# Minibinder design against a Streptococcus DUF5082 domain-containing protein

Target, a DUF5082 domain-containing protein from Streptococcus: MGKIVDNEIYAQNARNCQINGDQKKQEADNAGAKIERLNAAKKILEEQLVLLNGKIDGAEKFFNGSAGDWKGDLKNECKFHFERGIKNLSEMENNYQDTLKNINGELVKLKASQIDLLGAAQSFWDQAQSWWNSIQ

Starting minibinder: MEEEIEKLKAELLEILEELAETNPDVDPEMIEKLKKVVSDPSLSNPHSLERLELVISAIPDEYPDKITEATAIKLADLENRIGDIKKKKAAAA

Computed backbone of the complex, before any changes:
């Protein structure tokens, strides 16, 4: 009677630990899905930054090469519009860099959470195995 | 296979130590957290390799301006080797 009741308690404890471990694994998988989506968004943003930096560099080289010989009021007017355009592109680049920084921060948070959740899942599964091993 | 995993862990720990030594801006608490995950003795645990993969992938996200080309190559090599080990374990099961 005592061994049969104890074995049922151990089996119930093992099943509860298994359920808890499985829940932590599901939470880890949910974090993994979010990580996958953020990595896709990050790749797109990185590609756009390369294109934008190429446009800024090309515009600077064109203006410095072509506009360097201009004189007087025409040069000053052209320089004003060029500098305004470069400022606008640089603000776009800053916004993209800020967004990339935010994505990287979220990726680190999700990966740290997934690491902890997988560790917790394994701890619960180890406890479940310990309870199974206690059954006589 | 366990010898291969221990070699991978040692190489990853060396990368983390190099990052801390060469970059004074690196948060030592984050480095220690990552090193604890890498040092977890339950290597035969099916999720230990997945946690190592997460550490490897988190390094460039946390330190995007601190990763040299040489370090990125080392990290990619570690990822490939862990993937190969996971395929071998899945096939053996």
């Amino acid at each position: 009677m005592g061994k049969i009741v104890d074995n049922e308690i151990y089996a119930q404890n093992a099943r509860n630990c298994q359920i808890n471990g499985d829940q932590k694994k599901q939470e880890a998988d949910n974090a993994g899905a979010k990580i996958e989506r953020l990595n896709a968004a990050k790749k797109i943003l990185e590609e756009q930054l390369v294109l934008l930096n190429g446009k800024i560099d090309g515009a600077e080289k064109f203006f410095n090469g072509s506009a360097g010989d201009w004189k007087g009021d025409l040069k000053n007017e052209c320089k004003f519009h060029f500098e305004r355009g470069i400022k606008n592109l640089s603000e776009m680049e800053n916004n993209y860099q800020d967004t990339l920084k935010n994505i990287n921060g979220e990726l680190v948070k999700l990966k740290a959470s997934q690491i902890d959740l997988l560790g917790a899942a394994q701890s619960f599964w180890d406890q479940a195995q310990s309870w199974w091993n206690s059954i006589q | 296979m366990e010898e291969e995993i221990e070699k991978l862990k040692a190489e990853l720990l060396e990368i983390l130590e190099e990052l801390a030594e060469t970059n004074p801006d690196v948060d030592p608490e984050m480095i220690e957290k990552l090193k604890k995950v890498v040092s977890d003795p339950s290597l035969s645990n099916p999720h230990s390799l997945e946690r190592l993969e997460l550490v490897i992938s988190a390094i460039p996200d946390e330190y995007p301006d601190k990763i040299t080309e040489a370090t990125a190559i080392k990290l990619a090599d570690l990822e490939n080797r862990i993937g190969d080990i996971k395929k071998k374990k899945a096939a053996a099961a």

Every structure and binding outcome here comes from computation, and none was measured experimentally.

## 1. A58I

Of the starting design and its A58I variant, the variant was predicted to be the better binder. Position 58, in the binder's third helix, lay against target K111 with either side chain; isoleucine probably covered more of that lysine's hydrocarbon stem. Binder S57 also settled against K111, while N45 lost target Q122 and H47 lost target W125. The variant became the working design, the basis for further substitutions until displaced.

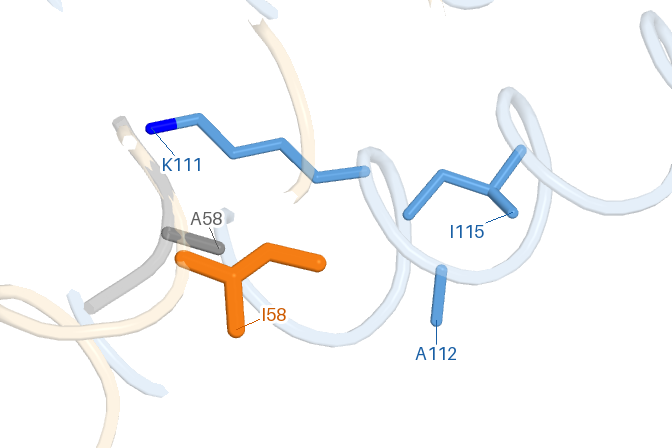
A58I beside target K111, A112 and I115, with the old side chain gray, the new one orange and target residues blue. Here and below, any dashes link polar atoms that lie close in one sampled model; only those that persist from model to model count as bonds in the text.

## 2. E62I

The E62I variant's predicted affinity was lower than the working design's. Both glutamate and isoleucine at this helix 3 position rested on target V108, so the contacts did not explain the decline. E62 was kept.

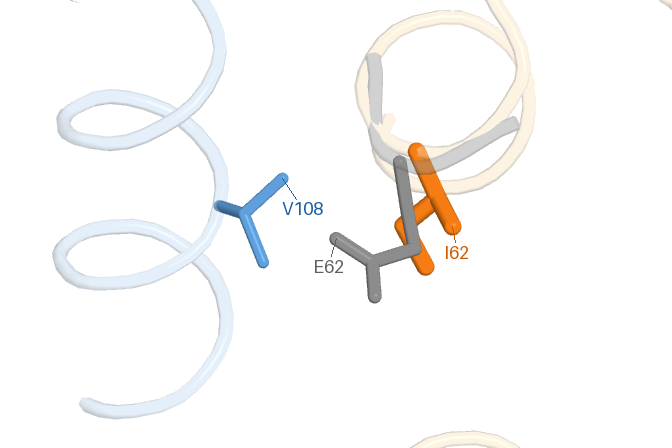
E62I with target V108.

## 3. L54M

The L54M variant was modelled to bind far less strongly than the working design. Binder L54, in helix 3, had nestled among target K111, Q114 and I115, whereas the variant could not be placed reliably on the target. Methionine is also hydrophobic, which suggested that leucine's compact, branched shape mattered. L54 stayed.

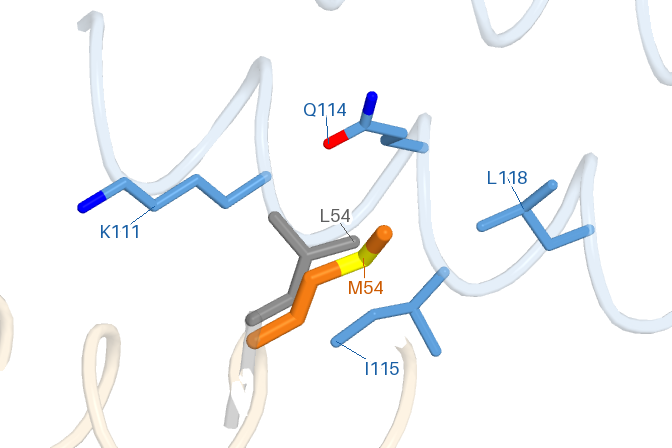
L54M with target K111, Q114, I115 and L118.

## 4. E50D and R51F

For E50D with R51F, the prediction was much worse binding. In helix 3, E50 had only grazed target K25 and L118, but R51 had hydrogen-bonded to the target backbone at I115 and lain against L118 and G119. No dependable complex emerged. Phenylalanine cannot make that bond and may have fitted poorly, though its effect was inseparable from E50D's. Both were dropped.

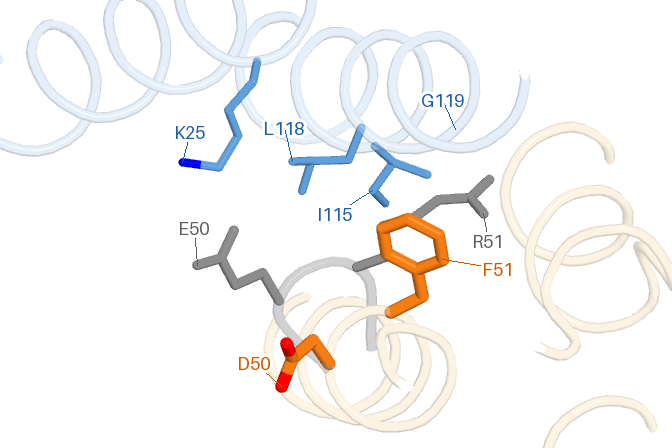
R51F and E50D with target K25, I115, L118 and G119.

## 5. K33Y and S42N

Modelling placed the K33Y, S42N variant above the working design. In helix 2, K33 had formed a salt bridge with target D116. Tyrosine instead hydrogen-bonded to D116 and the A112 backbone while lying against both residues. Binder loop residue 42 brushed target Q122 before, and Q122 and D126 afterwards.

Elsewhere, binder N45 and P46 met Q122 and H47 met target K25, while R51 lost its backbone bond and its contact with G119. Tyrosine's combination of ring and hydroxyl offered a plausible explanation, but neither substitution was tested alone. Both were carried forward.

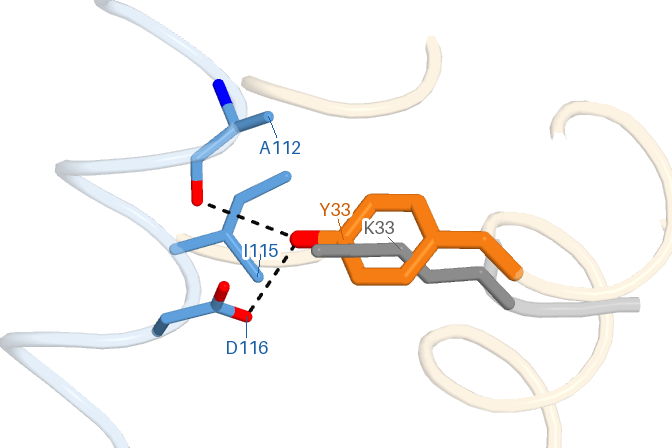
K33Y with target A112, I115 and D116.

## 6. N45A, P46E and L54F

N45A, P46E and L54F together sharply weakened predicted binding. Binder N45 and P46, where the loop enters helix 3, had both touched target Q122, and the variant had no credible docked position. A phenyl ring may have crowded leucine's site among target K111, Q114 and I115, although the other substitutions could have contributed. None was retained.

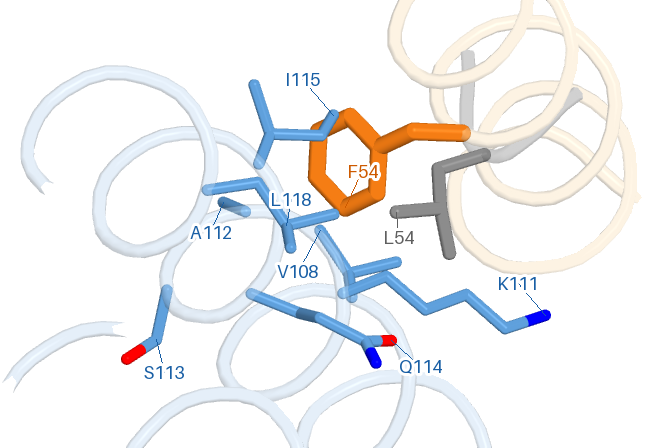
L54F laid onto the earlier design's pose, with target V108, K111, A112, S113, Q114, I115 and L118.

## 7. N45S, I58M and D61H

Between the N45S, I58M, D61H variant and the working design, the prediction favored the working design by a wide margin. Binder N45 had touched target Q122, and I58 had covered V108 and K111. D61, in helix 3, had formed salt bridges with target K42 and K111 and leaned on L107. The variant's placement was uncertain. Losing the negative charge between those lysines was a likely but unisolated cause, and the set was discarded.

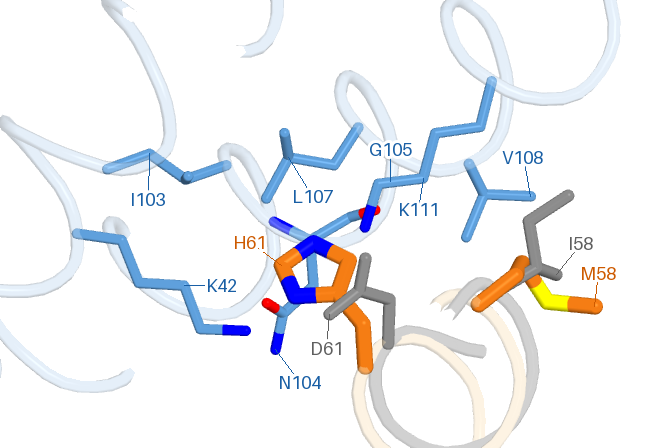
D61H and I58M laid onto the earlier design's pose, with target K42, I103, N104, G105, L107, V108 and K111.

## 8. P46N, E62M and P64Y

With P46N, E62M and P64Y, computed affinity stayed about the same. Binder residue 46 lost its contact with target Q122, and M62 rested on V108 as glutamate had. Loop residue 64 traded a glancing contact with target N104 for one with target E46.

Binder M30 gained target V108 and A112, and R51 regained G119, but H47 left L118. These shifts may have offset one another. The working design was unchanged.

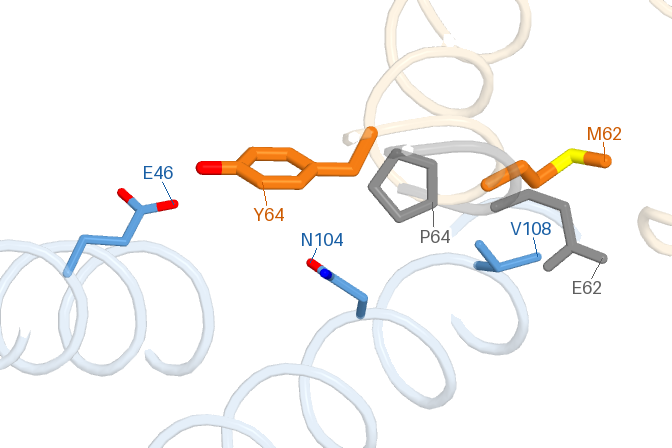
P64Y and E62M with target E46, N104 and V108.

## 9. Y33K, R51H and I58K

The Y33K, R51H, I58K variant was predicted to bind much more weakly than the working design, and its binding mode was unresolved. It gave up the tyrosine that bonded to target A112 and D116 and shortened the side chain lying on L118. It also put a positive charge where I58 had covered target V108 and K111, possibly repelling that lysine. The effects could not be separated, and nothing was kept.

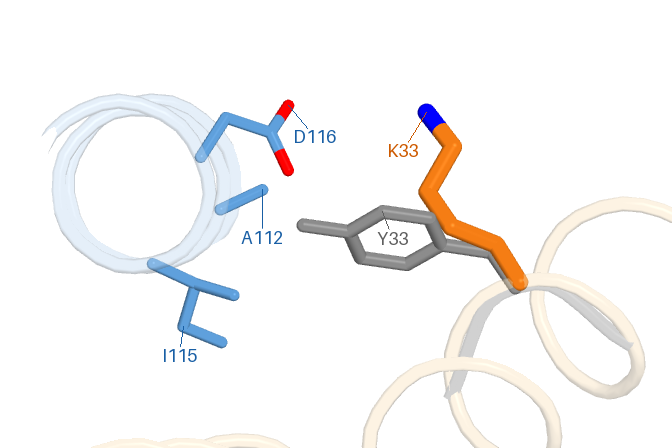
Y33K laid onto the earlier design's pose, with target A112, I115 and D116.

## 10. P46R, E50Q and S57E

The forecast for P46R, E50Q and S57E was far poorer binding. Along helix 3, P46 had touched target Q122, E50 had skimmed L118, and S57 had sat against K111 and hydrogen-bonded to it. No trustworthy pose was found. Glutamate might have been expected to attract K111, but may have been too large for serine's place; the other substitutions left that uncertain. All were set aside.

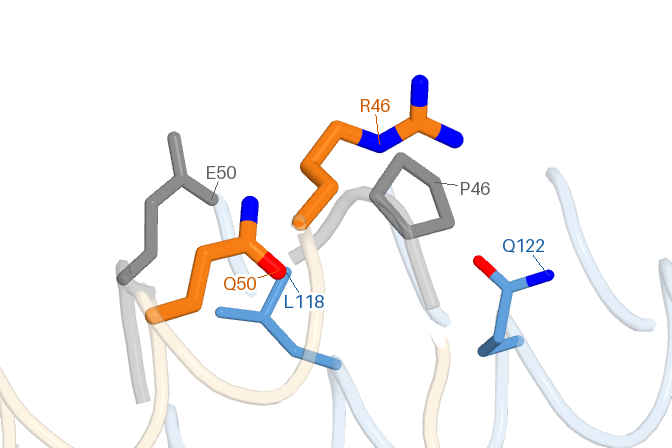
P46R and E50Q laid onto the earlier design's pose, with target L118 and Q122.

## 11. N45A and R51M

N45A with R51M came out roughly level with the working design in predicted binding. A45 still touched target Q122, and M51 lay on L118 as arginine had, although binder P46 lost Q122. Methionine's flexible chain probably stood in for arginine's stem, suggesting that the charge was dispensable here. The result also made N45A an unlikely sole cause of the decline in trial 6. The pair was not adopted.

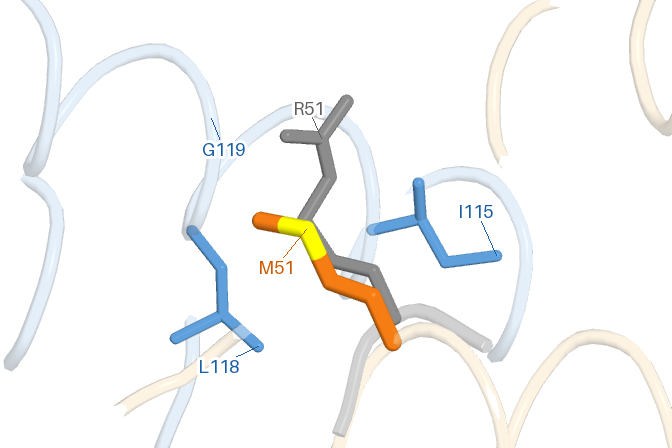
R51M with target I115, L118 and G119.

## 12. H47W and L54Q

H47W and L54Q made the binder far weaker in the prediction. Near the start of helix 3, W47 kept histidine's contacts with target K25 and W125 but lost L118. Q54 still touched target K111 and I115 and now hydrogen-bonded to Q114, while binder P46 lost Q122. The new bond apparently could not offset a polar group at leucine's site, the loss of L118, or both. Neither substitution was kept.

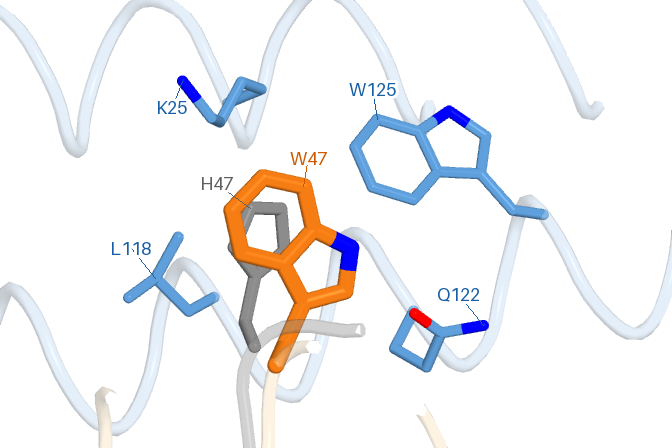
H47W with target K25, L118, Q122 and W125.

## 13. S57A and D61S

Of the S57A, D61S variant and the working design, the latter was expected to bind far better. Alanine lacked the hydroxyl that S57 could offer target K111, and serine lacked the charge that D61 had paired with target K42 and K111. The variant found no convincing position, consistent with this lysine patch needing polar and acidic partners. S57 and D61 remained.

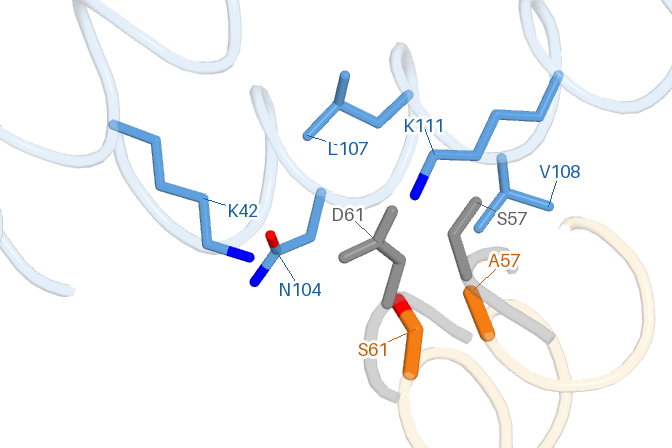
D61S and S57A with target K42, N104, L107, V108 and K111.

## 14. M30L, Y33L and E62A

The M30L, Y33L, E62A variant had lower modelled affinity than the working design. Residue 30, in helix 2, grazed target V108 either way, and A62 only just reached it. L33 lost tyrosine's hydrogen bonds and merely brushed target A112 and D116.

Binder E50 moved against L118 and R51 recovered its bond to the I115 backbone, while P46 lost Q122. The thinner contacts at 33 and 62 probably outweighed the gains, and the set was dropped.

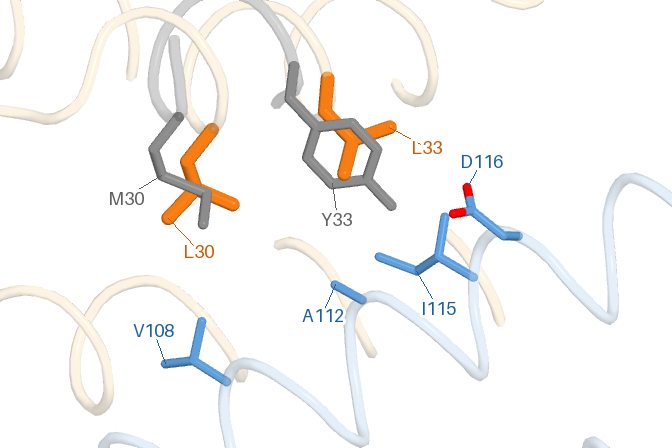
Y33L and M30L with target V108, A112, I115 and D116.

## 15. L43Q, N45P and H47V

The L43Q, N45P, H47V variant was predicted to bind more strongly than the working design. In the binder's loop, L43 had made no lasting target contact, whereas Q43 hydrogen-bonded to the G119 backbone and lay against Q122. V47 gave up target K25 and W125, kept L118 and added Q122. Binder residues 45 and 46 left Q122, and R51 regained its bond to the I115 backbone.

Glycine leaves its backbone accessible, which may have suited glutamine's amide, and proline may have stiffened the loop. No substitution could be credited individually, and all were carried forward.

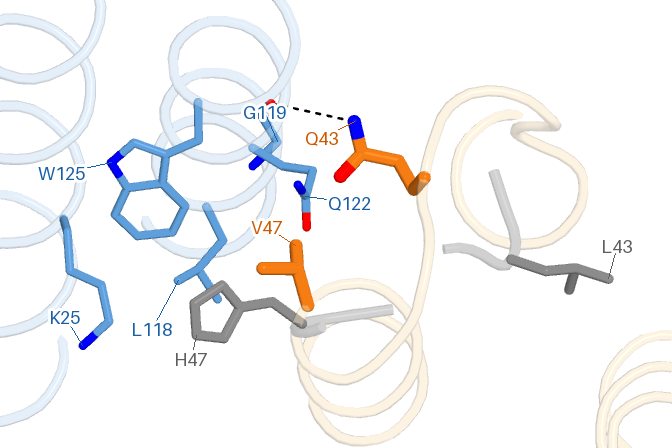
H47V and L43Q with target K25, L118, G119, Q122 and W125.

## 16. Y33R and V47E

Y33R with V47E gave much worse predicted binding, without a reliable complex. Arginine could in principle pair with target D116, but lacked the ring that had rested on A112 and D116. Glutamate brought a charge to where valine had met target L118 and Q122. Either could have been responsible, and neither was retained.

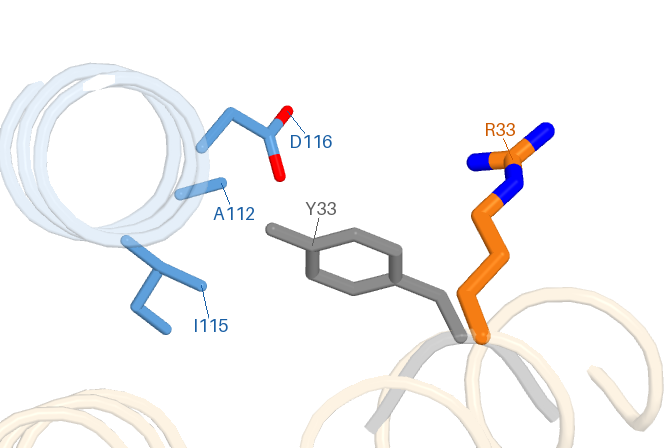
Y33R laid onto the earlier design's pose, with target A112, I115 and D116.

## 17. V47L and D61K

The calculation put the V47L, D61K variant far below the working design and left its position in doubt. Leucine was a modest enlargement of the valine touching target L118 and Q122. D61K reversed the charge facing target K42 and K111, making repulsion the likelier explanation, though it was not tested alone. Both were discarded.

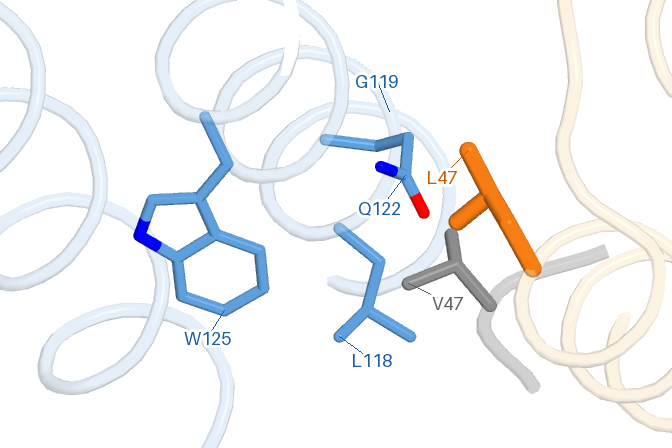
V47L laid onto the earlier design's pose, with target L118, G119, Q122 and W125.

## 18. V37D, S57A and I58V

V37D, S57A and I58V together greatly reduced expected binding, and no well-defined complex formed. V37, in helix 2, had rested on target I115, a poor neighbor for a charged aspartate. A57 removed the hydroxyl beside target K111, and V58 offered less surface to V108 and K111. Each might have contributed, so the working design stood.

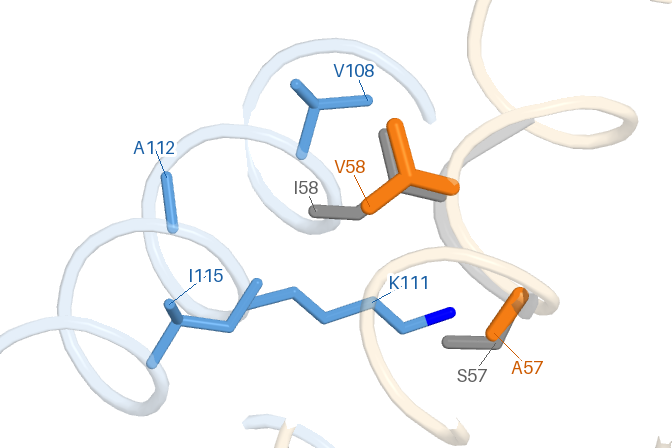
I58V and S57A with target V108, K111, A112 and I115.

## The final design

The best design came from trial 15 and carried K33Y, S42N, L43Q, N45P, H47V and A58I. It was predicted to bind far better than the starting design, with a confidently modelled interface.

Final sequence: MEEEIEKLKAELLEILEELAETNPDVDPEMIEYLKKVVSDPNQSPPVSLERLELVISIIPDEYPDKITEATAIKLADLENRIGDIKKKKAAAA

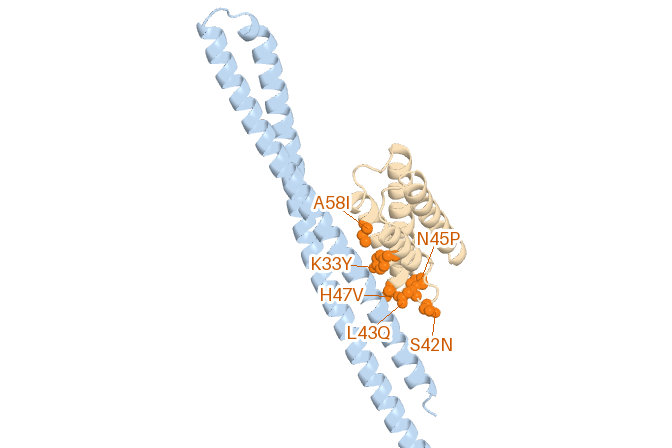
The whole final complex, with the target pale blue, the binder pale orange and side chains that differ from the start as orange spheres.

## What the target wants from a binder

The predictions favored a binder fitted along the target helix from L107 to Q122. Around target K111, they favored leucine at binder position 54, isoleucine at 58, a small hydrogen-bonding serine at 57, and an aspartate at 61 that also reached target K42. Only the preferences at 54 and 58 were supported by single substitutions.

Further along, the favored design placed tyrosine at 33 against target A112 and D116, and hydrophobic valine at 37 against I115. A long, flexible side chain at 51 covered L118, with arginine also bonding to the I115 backbone. Glutamine at 43 reached the G119 backbone, and compact valine at 47 met L118 and Q122.

The predictions argued against replacing L54, even with methionine, and against isoleucine at 62. With less certainty, because the substitutions came in groups, they disfavored losing the acid at 61, the serine at 57 or the tyrosine at 33, and placing charges at 37, 47 or 58.